# Mutating a helical minibinder against a Lactobacillus DUF2785 protein

The starting design is a 67-residue, three-helix minibinder that sits mainly against the N-terminal helix of a DUF2785 domain-containing protein from Lactobacillus.

Target: MFLRTFCALLASLILDNDQKQPFLNMTNRKTIFNWGIAYLKKEKDFRGFVSQKAWAHSIAHGSDLLGSVLSHPFFEVDNIANIFAIIPLVFQNMQKPFVDDEEQRLAFAFFQGVYFGKISAGDFNSLVNCFNKQIYDQLAQNNRISWYRLSSWFKLLQNWYFYFSGNKPIQDKLLEKIVDYNKYMGFSI

Starting design: GVLLEAAEFVIEMFDSDSDEFDEAEAVKFARFFRLLLEALDDDDRDFRARRRERRAEARKLIRFLDP

Computed backbone of the complex, before any changes:
Amino acid sequence: MFLRTFCALLASLILDNDQKQPFLNMTNRKTIFNWGIAYLKKEKDFRGFVSQKAWAHSIAHGSDLLGSVLSHPFFEVDNIANIFAIIPLVFQNMQKPFVDDEEQRLAFAFFQGVYFGKISAGDFNSLVNCFNKQIYDQLAQNNRISWYRLSSWFKLLQNWYFYFSGNKPIQDKLLEKIVDYNKYMGFSI
Amino acid sequence: GVLLEAAEFVIEMFDSDSDEFDEAEAVKFARFFRLLLEALDDDDRDFRARRRERRAEARKLIRFLDP
Repeated sequence: MFLRTFCALLASLILDNDQKQPFLNMTNRKTIFNWGIAYLKKEKDFRGFVSQKAWAHSIAHGSDLLGSVLSHPFFEVDNIANIFAIIPLVFQNMQKPFVDDEEQRLAFAFFQGVYFGKISAGDFNSLVNCFNKQIYDQLAQNNRISWYRLSSWFKLLQNWYFYFSGNKPIQDKLLEKIVDYNKYMGFSI
Repeated sequence: GVLLEAAEFVIEMFDSDSDEFDEAEAVKFARFFRLLLEALDDDDRDFRARRRERRAEARKLIRFLDP
């Protein structure tokens, strides 16, 4: 737990330095990029470790690493599906509510992906449409975790809405889903 | 140089089956983390403002690992 979280934190700083002035060889750079894409998808037990070690926020550091990958000028997306799988797998592996700004950091990583041209606005909106449907479909489970996921998804939508203030097509899509949430939950006139 | 050594360290640790640093590894981590943060400090004012938050968090961690 601590080792992987600390490695994600260090790797994000390594990529940030490499972005400023390249020093990595191509093999090491690609290795770190691949880890940054895979980290959040594979972290199944990031809340199963002791609460006394709550300062070790694997999702927060994994999201920061993802942002460093997506903002890196030498990073190229080989398969957009690998990026699209991140959010569903993070939410699938969720067992407790996020309490340490995990949604904000994850949202920021994806915002960087769009801002630096790694994710098109069309692809981002497709991700939003697809996962929004999945979030509402999984409510059929009717348990605490299914409702925690909906709440966390709403926080992602809100964070993105403010990040994407300069991108009307994305902001309009996000507003649509925010309005849908408010209607669904009874917070509309 | 030192930055490349930090990258090699993290790649080696990422392949580890261990969940924790030993004492020597913790010392190396703390040193590399400090140096990587310092290298960013002079030039990073834009979207990297969050690096300052990580820097503050890292200083707490360094004190924890190497009091």

Binder helices 1 and 2 cover a hydrophobic strip that includes target Leu10, Leu13 and Ile14. Helix 3 touches target Phe6 and forms salt bridges with target Asp16. All structures and outcomes here come from computation, not measurement. Each round mutates the best design so far, the incumbent.

## 1. I11L, F14M, L61E

Predicted affinity is higher, and this variant becomes the incumbent. In helix 1, Leu11 and Met14 preserve the packing on target Asn28, Thr31, Ile32 and Trp35. In helix 3, Glu61 still touches target Phe6 and adds hydrogen bonds to target His57 and His61. These may help, although no mutation is isolated.

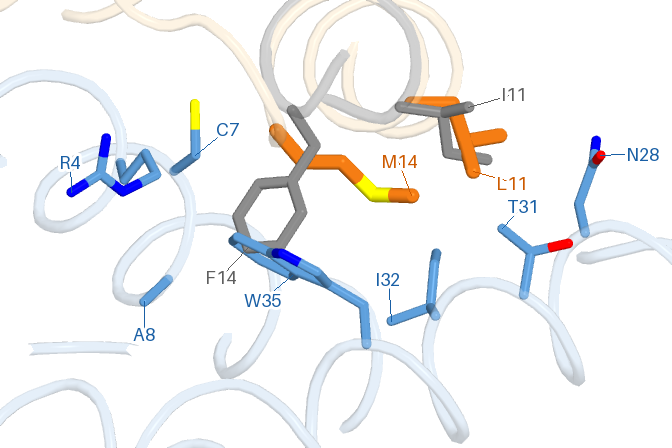
I11L and F14M near target Asn28, Thr31, Ile32 and Trp35, with old side chains gray, new ones orange and target residues blue. Throughout, dashed lines are the polar contacts of just the one model drawn; the text goes by what most predictions agree on, which may be fewer bonds.

## 2. D19K, A39L, R54K, E61I

A large predicted gain makes this the new incumbent. In helix 3, Arg54 paired with target Asp64; Lys54 still packs there, but bridges to target Asp16 and hydrogen-bonds to target Ser12 and Ser68. Its compact amine plausibly suits this polar site. Ile61 gives up the histidine bonds but stays on target Phe6, while Lys19 and Leu39 lose hydrogen bonds and only graze the target.

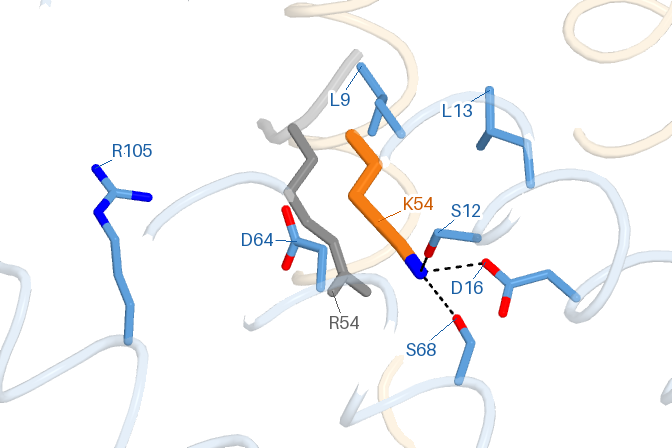
R54K among target Ser12, Asp16, Asp64 and Ser68.

## 3. K19V, F47Y, K54L, I61E

The variant ranks far lower. Leu54 packs on the target but cannot make lysine's salt bridge or hydrogen bonds, a likely cost. The incumbent's loop residue Phe47 touches target Phe108, Phe111, Gln112, Tyr115 and Phe116, whereas Tyr47 retains only Phe116. Glu61 does not recover its histidine bonds, and Val19 picks up target Phe2.

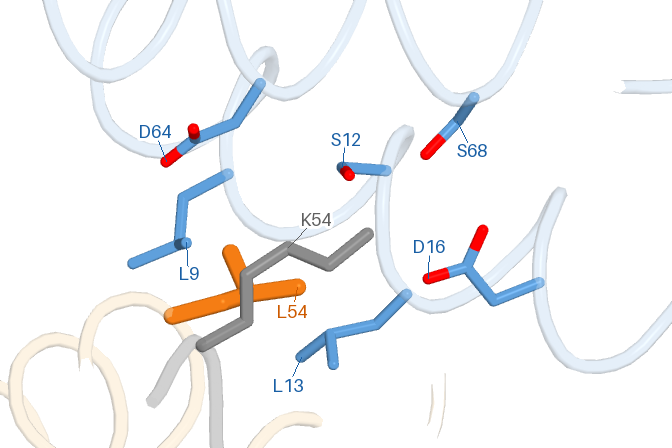
K54L beside target Leu9, Leu13, Asp16 and Asp64.

## 4. F21N, F29Y, L39M, F47L

These mutations bring a large predicted loss, and the pose shifts. Loop residue Phe21 and helix 2 residue Phe29 had covered target Leu3 and Phe6, with Phe29 also reaching Cys7 and Leu10. Asn21 merely brushes target Met1, while Tyr29, Met39 and Leu47 make no lasting contact. Disturbing three aromatic anchors together probably unseats the binder.

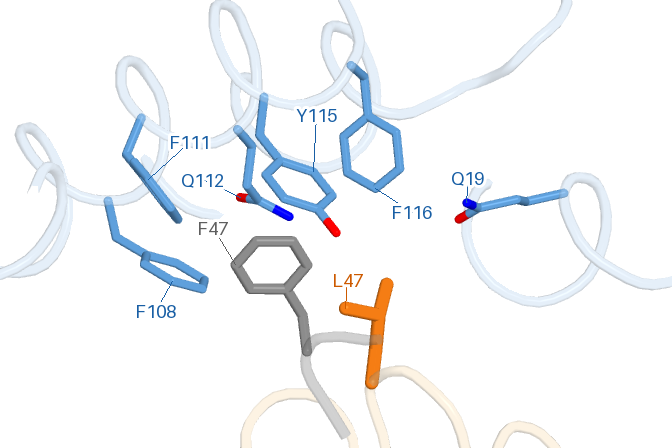
F47L near target Phe108, Phe111, Tyr115 and Phe116.

## 5. L3Y, L4W, A7Y, E57T

Predicted affinity is far lower. The enlarged helix 1 residues do find partners: Tyr3 hydrogen-bonds to target Asn17, Tyr7 bonds to target Asn28, and Trp4 packs on target Leu24. However, binder Leu11 loses target Asn28 and Thr31, suggesting that the rings displace existing packing. Thr57 also loosens helix 3's contact with target Leu9 and His61.

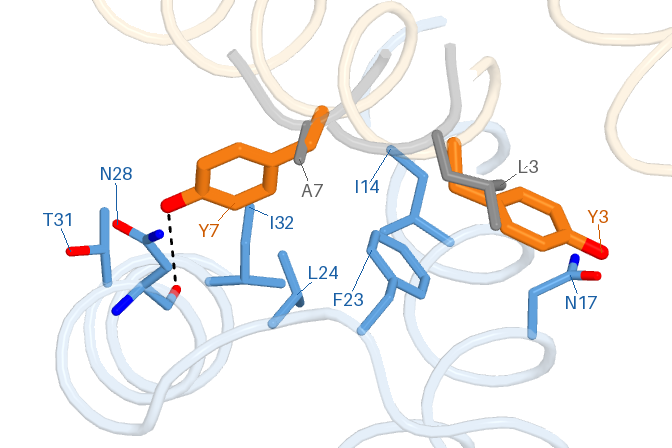
A7Y and L3Y near target Asn17, Phe23, Leu24 and Asn28.

## 6. F33Y, D43S, E57L, I61V

This set is expected to reduce affinity sharply. In helix 2, Tyr33 keeps the packing on target Leu9, Leu10 and Leu13 and bonds to the backbone of target Phe6, though a hydroxyl may be costly in such nonpolar surroundings. Leu57 loses target Leu9, Val61 retains target Phe6, and position 43 remains uninvolved. These modest changes do not clearly explain the drop.

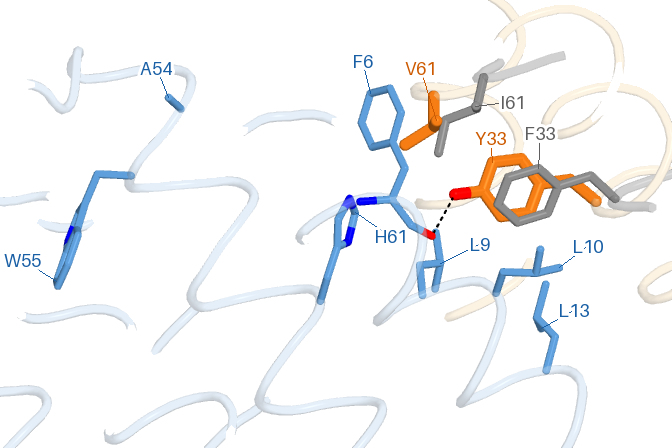
F33Y and I61V near target Phe6, Leu9, Leu10 and Leu13.

## 7. L4Y, M13N, S18Y, F47Y

The design ranks far below the incumbent. Tyr47 keeps most of its aromatic neighbors this time, but binder Arg45 and Asp46 lose their hydrogen bonds to the target. Tyr4 loosens the contact with target Phe23, and Tyr18 gains target Phe2. Asn13 puts a polar amide against target Leu3, probably a poorer match than methionine.

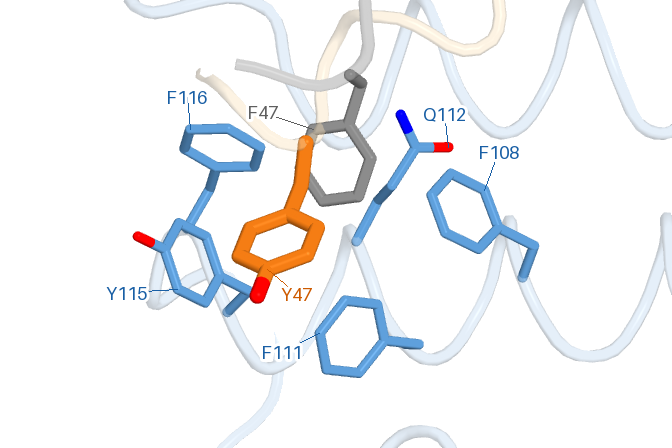
F47Y among target Phe108, Phe111, Gln112, Tyr115 and Phe116.

## 8. V10T, L37I, E53R, E57D

The result is a predicted gain, and all four mutations carry forward. Asp57 forms a salt bridge with target Arg105, despite lying near the like-charged target Asp64. Ile37 adds packing on target Leu13, and binder Asp44 now pairs with target Lys20. These additions may outweigh Thr10's loss of target Cys7 and Leu10. Arg53 hardly engages the target.

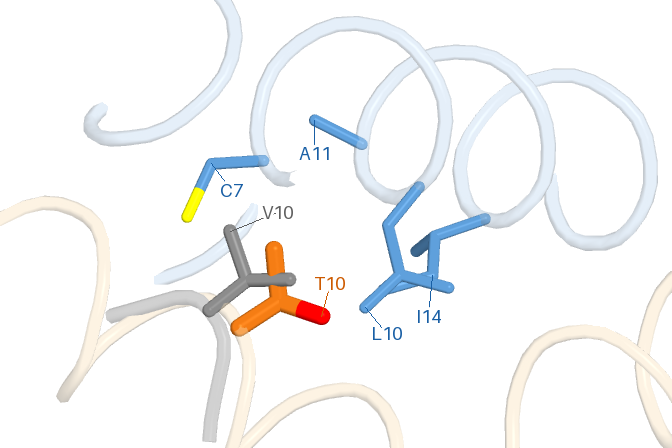
V10T beside target Cys7, Leu10, Ala11 and Ile14.

## 9. F9E, E20G, I37L, D57N

Predicted affinity falls steeply. Glu9 abandons the packing that Phe9 made on target Leu10, and neutral Asn57 keeps target His61 but forfeits the Arg105 salt bridge. Leu37 slackens against target Leu13, while position 20 stays marginal. Both hydrophobic cover and charge pairing plausibly matter here.

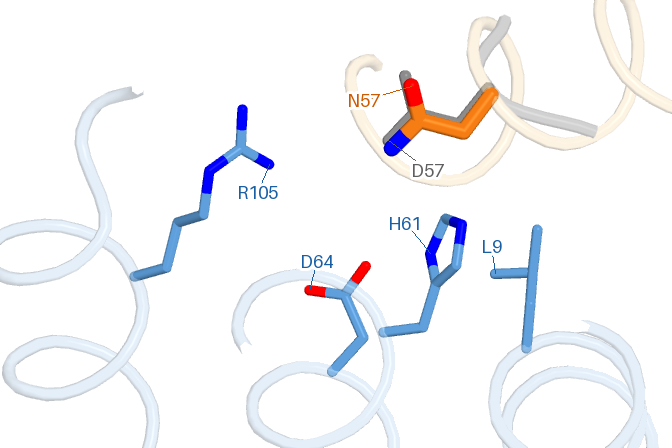
D57N near target His61, Asp64 and Arg105.

## 10. F29L, D41E, D44P, F64Y

This combination ranks lower. Leu29 only skims the hydrophobic patch that the larger Phe29 filled. In the loop, Glu41 and Pro44 both lose target Lys20, removing a salt bridge. Tyr64 in helix 3 keeps target Phe6 but loses Ala54. Any of these could contribute.

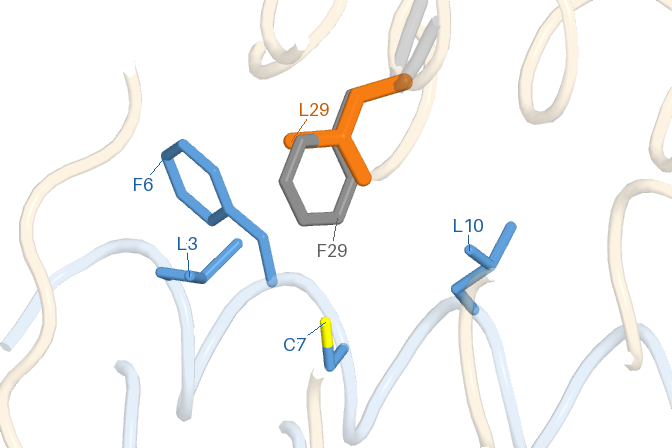
F29L facing target Leu3, Phe6, Cys7 and Leu10.

## 11. L36Y, F47I, F64W

These mutations are expected to reduce affinity. Ile47 holds target Tyr115 and Phe116 but loses Phe108 and Phe111, consistent with a side chain too small for the cluster. In helix 2, Tyr36 trades target Leu10 and a backbone hydrogen bond to target Asn17 for packing on Asn17 and Phe23. Trp64 loses target Ala54.

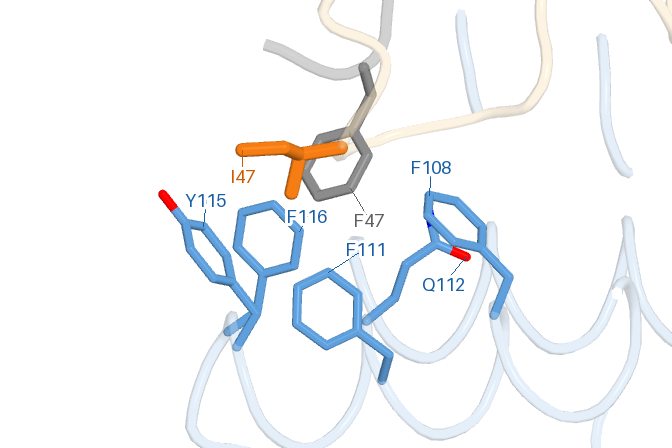
F47I near target Phe108, Phe111, Tyr115 and Phe116.

## 12. K19M, L36R, A58H

The predicted loss is large, and the binder adopts a different pose. Leu36 had rested on target Leu10, Leu13 and Ile14; Arg36 has no stable contact, probably because its charge is incompatible with that strip. His58 is also disengaged, while Met19 packs on target Met1 and Phe2.

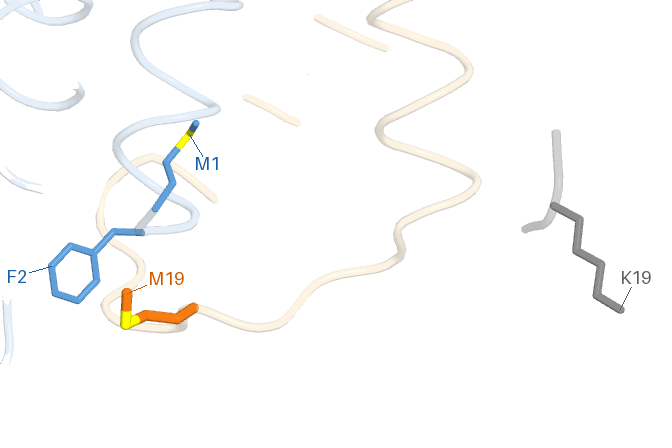
K19M near target Met1 and Phe2, with the old binder overlaid on the new pose.

## 13. F29L, L40S, F47D, F64Y

Predicted affinity is lower. Leu29 retains only target Phe6, and Tyr64 again loses target Ala54. Ser40 gives up the loop's packing on target Asp16. Asp47 leaves the aromatic cluster entirely, as might be expected of a short, charged side chain.

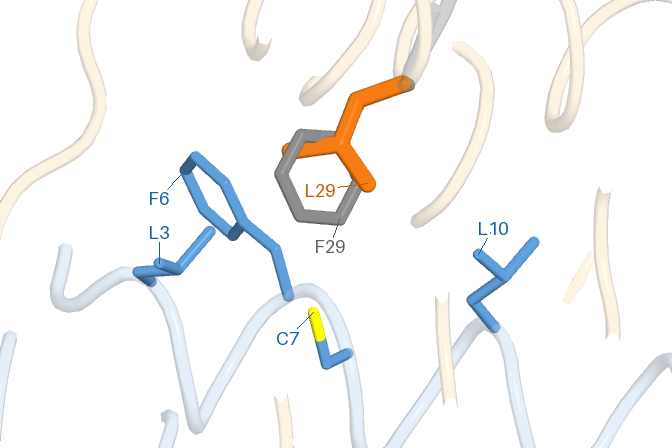
F29L beside target Leu3, Phe6, Cys7 and Leu10.

## 14. L11D, E20K, A58R, F64R

The variant ranks far lower and yields no reliable binding arrangement, so its contacts cannot be assessed. Asp11 and Arg64 put charges where hydrophobic residues had packed on target Ile32 and Phe6, respectively, which is a plausible cause. Positions 20 and 58 had only faint contacts.

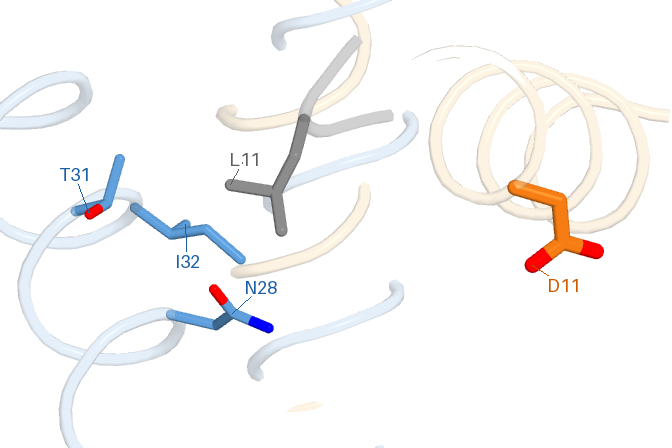
L11D near target Asn28, Thr31 and Ile32, with the variant overlaid on the incumbent's pose.

## 15. A6G, K19A, F47M, R53H

A predicted loss follows. Met47 makes no persistent contact, suggesting that a flexible hydrophobic chain cannot replace the ring. His53 gains a hydrogen bond to target Asp64, and Ala19 shifts its backbone bond from target Met1 to Leu3. Gly6 remains peripheral but may destabilize helix 1.

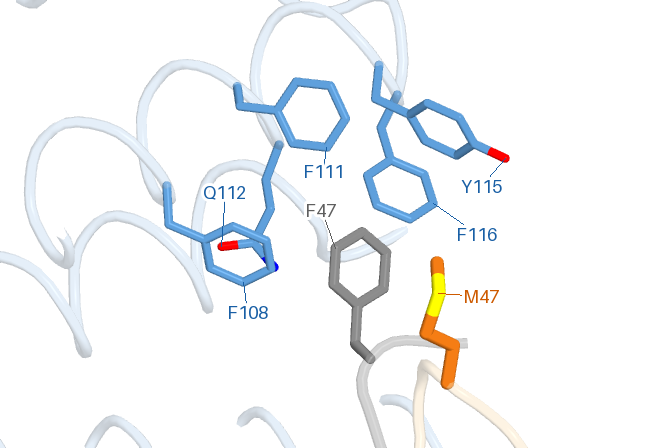
F47M near target Phe108, Phe111, Tyr115 and Phe116.

## 16. L4S, F29L, L40W, A58G

The design ranks lower. Leu29 again keeps only target Phe6, and Ser4 largely releases target Phe23. Trp40 leaves target Asp16 to hydrogen-bond with Asn17 and pack on Lys20 and Gln21, apparently without compensating. Gly58 offers little contact and may weaken helix 3.

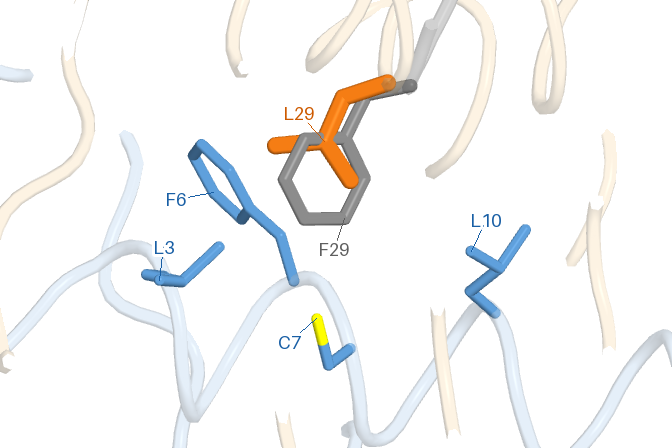
F29L near target Leu3, Phe6, Cys7 and Leu10.

## The final design and what the target favors

The best design is that of round 8, combining the mutations of rounds 1, 2 and 8. It ranks far higher than the start, with a confidently predicted interface.

Final design: GVLLEAAEFTLEMMDSDSKEFDEAEAVKFARFFRLLIELLDDDDRDFRARRRRKRADARKIIRFLDP

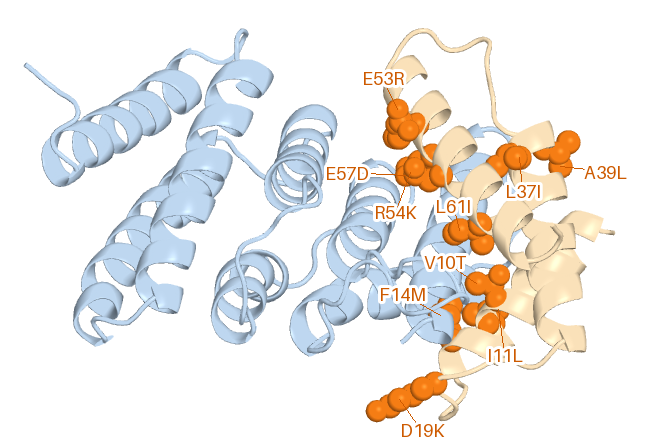
The final complex, with the target pale blue, the binder pale orange and side chains that differ from the start as orange spheres.

Because mutations always came in groups, individual preferences are inferred. The predictions favor hydrophobic cover of the target's N-terminal helix by binder Phe9, Phe21, Phe29, Phe33, Leu36 and Ile37, with Ile61 and Phe64 against target Phe6. Binder Leu11 and Met14 extend this cover to target Ile32 and Trp35. Phenylalanine is favored at binder position 47, facing the target's aromatic cluster. Every variant that replaces Phe29 or Phe47 ranks lower.

At the polar sites, the predictions favor binder Lys54 between target Ser12, Asp16 and Ser68, binder Asp57 opposite target Arg105, and binder Asp44 opposite target Lys20. They disfavor removing these charges, adding charges to the hydrophobic face, shrinking or hydroxylating the aromatic anchors, and crowding the start of helix 1 with large rings.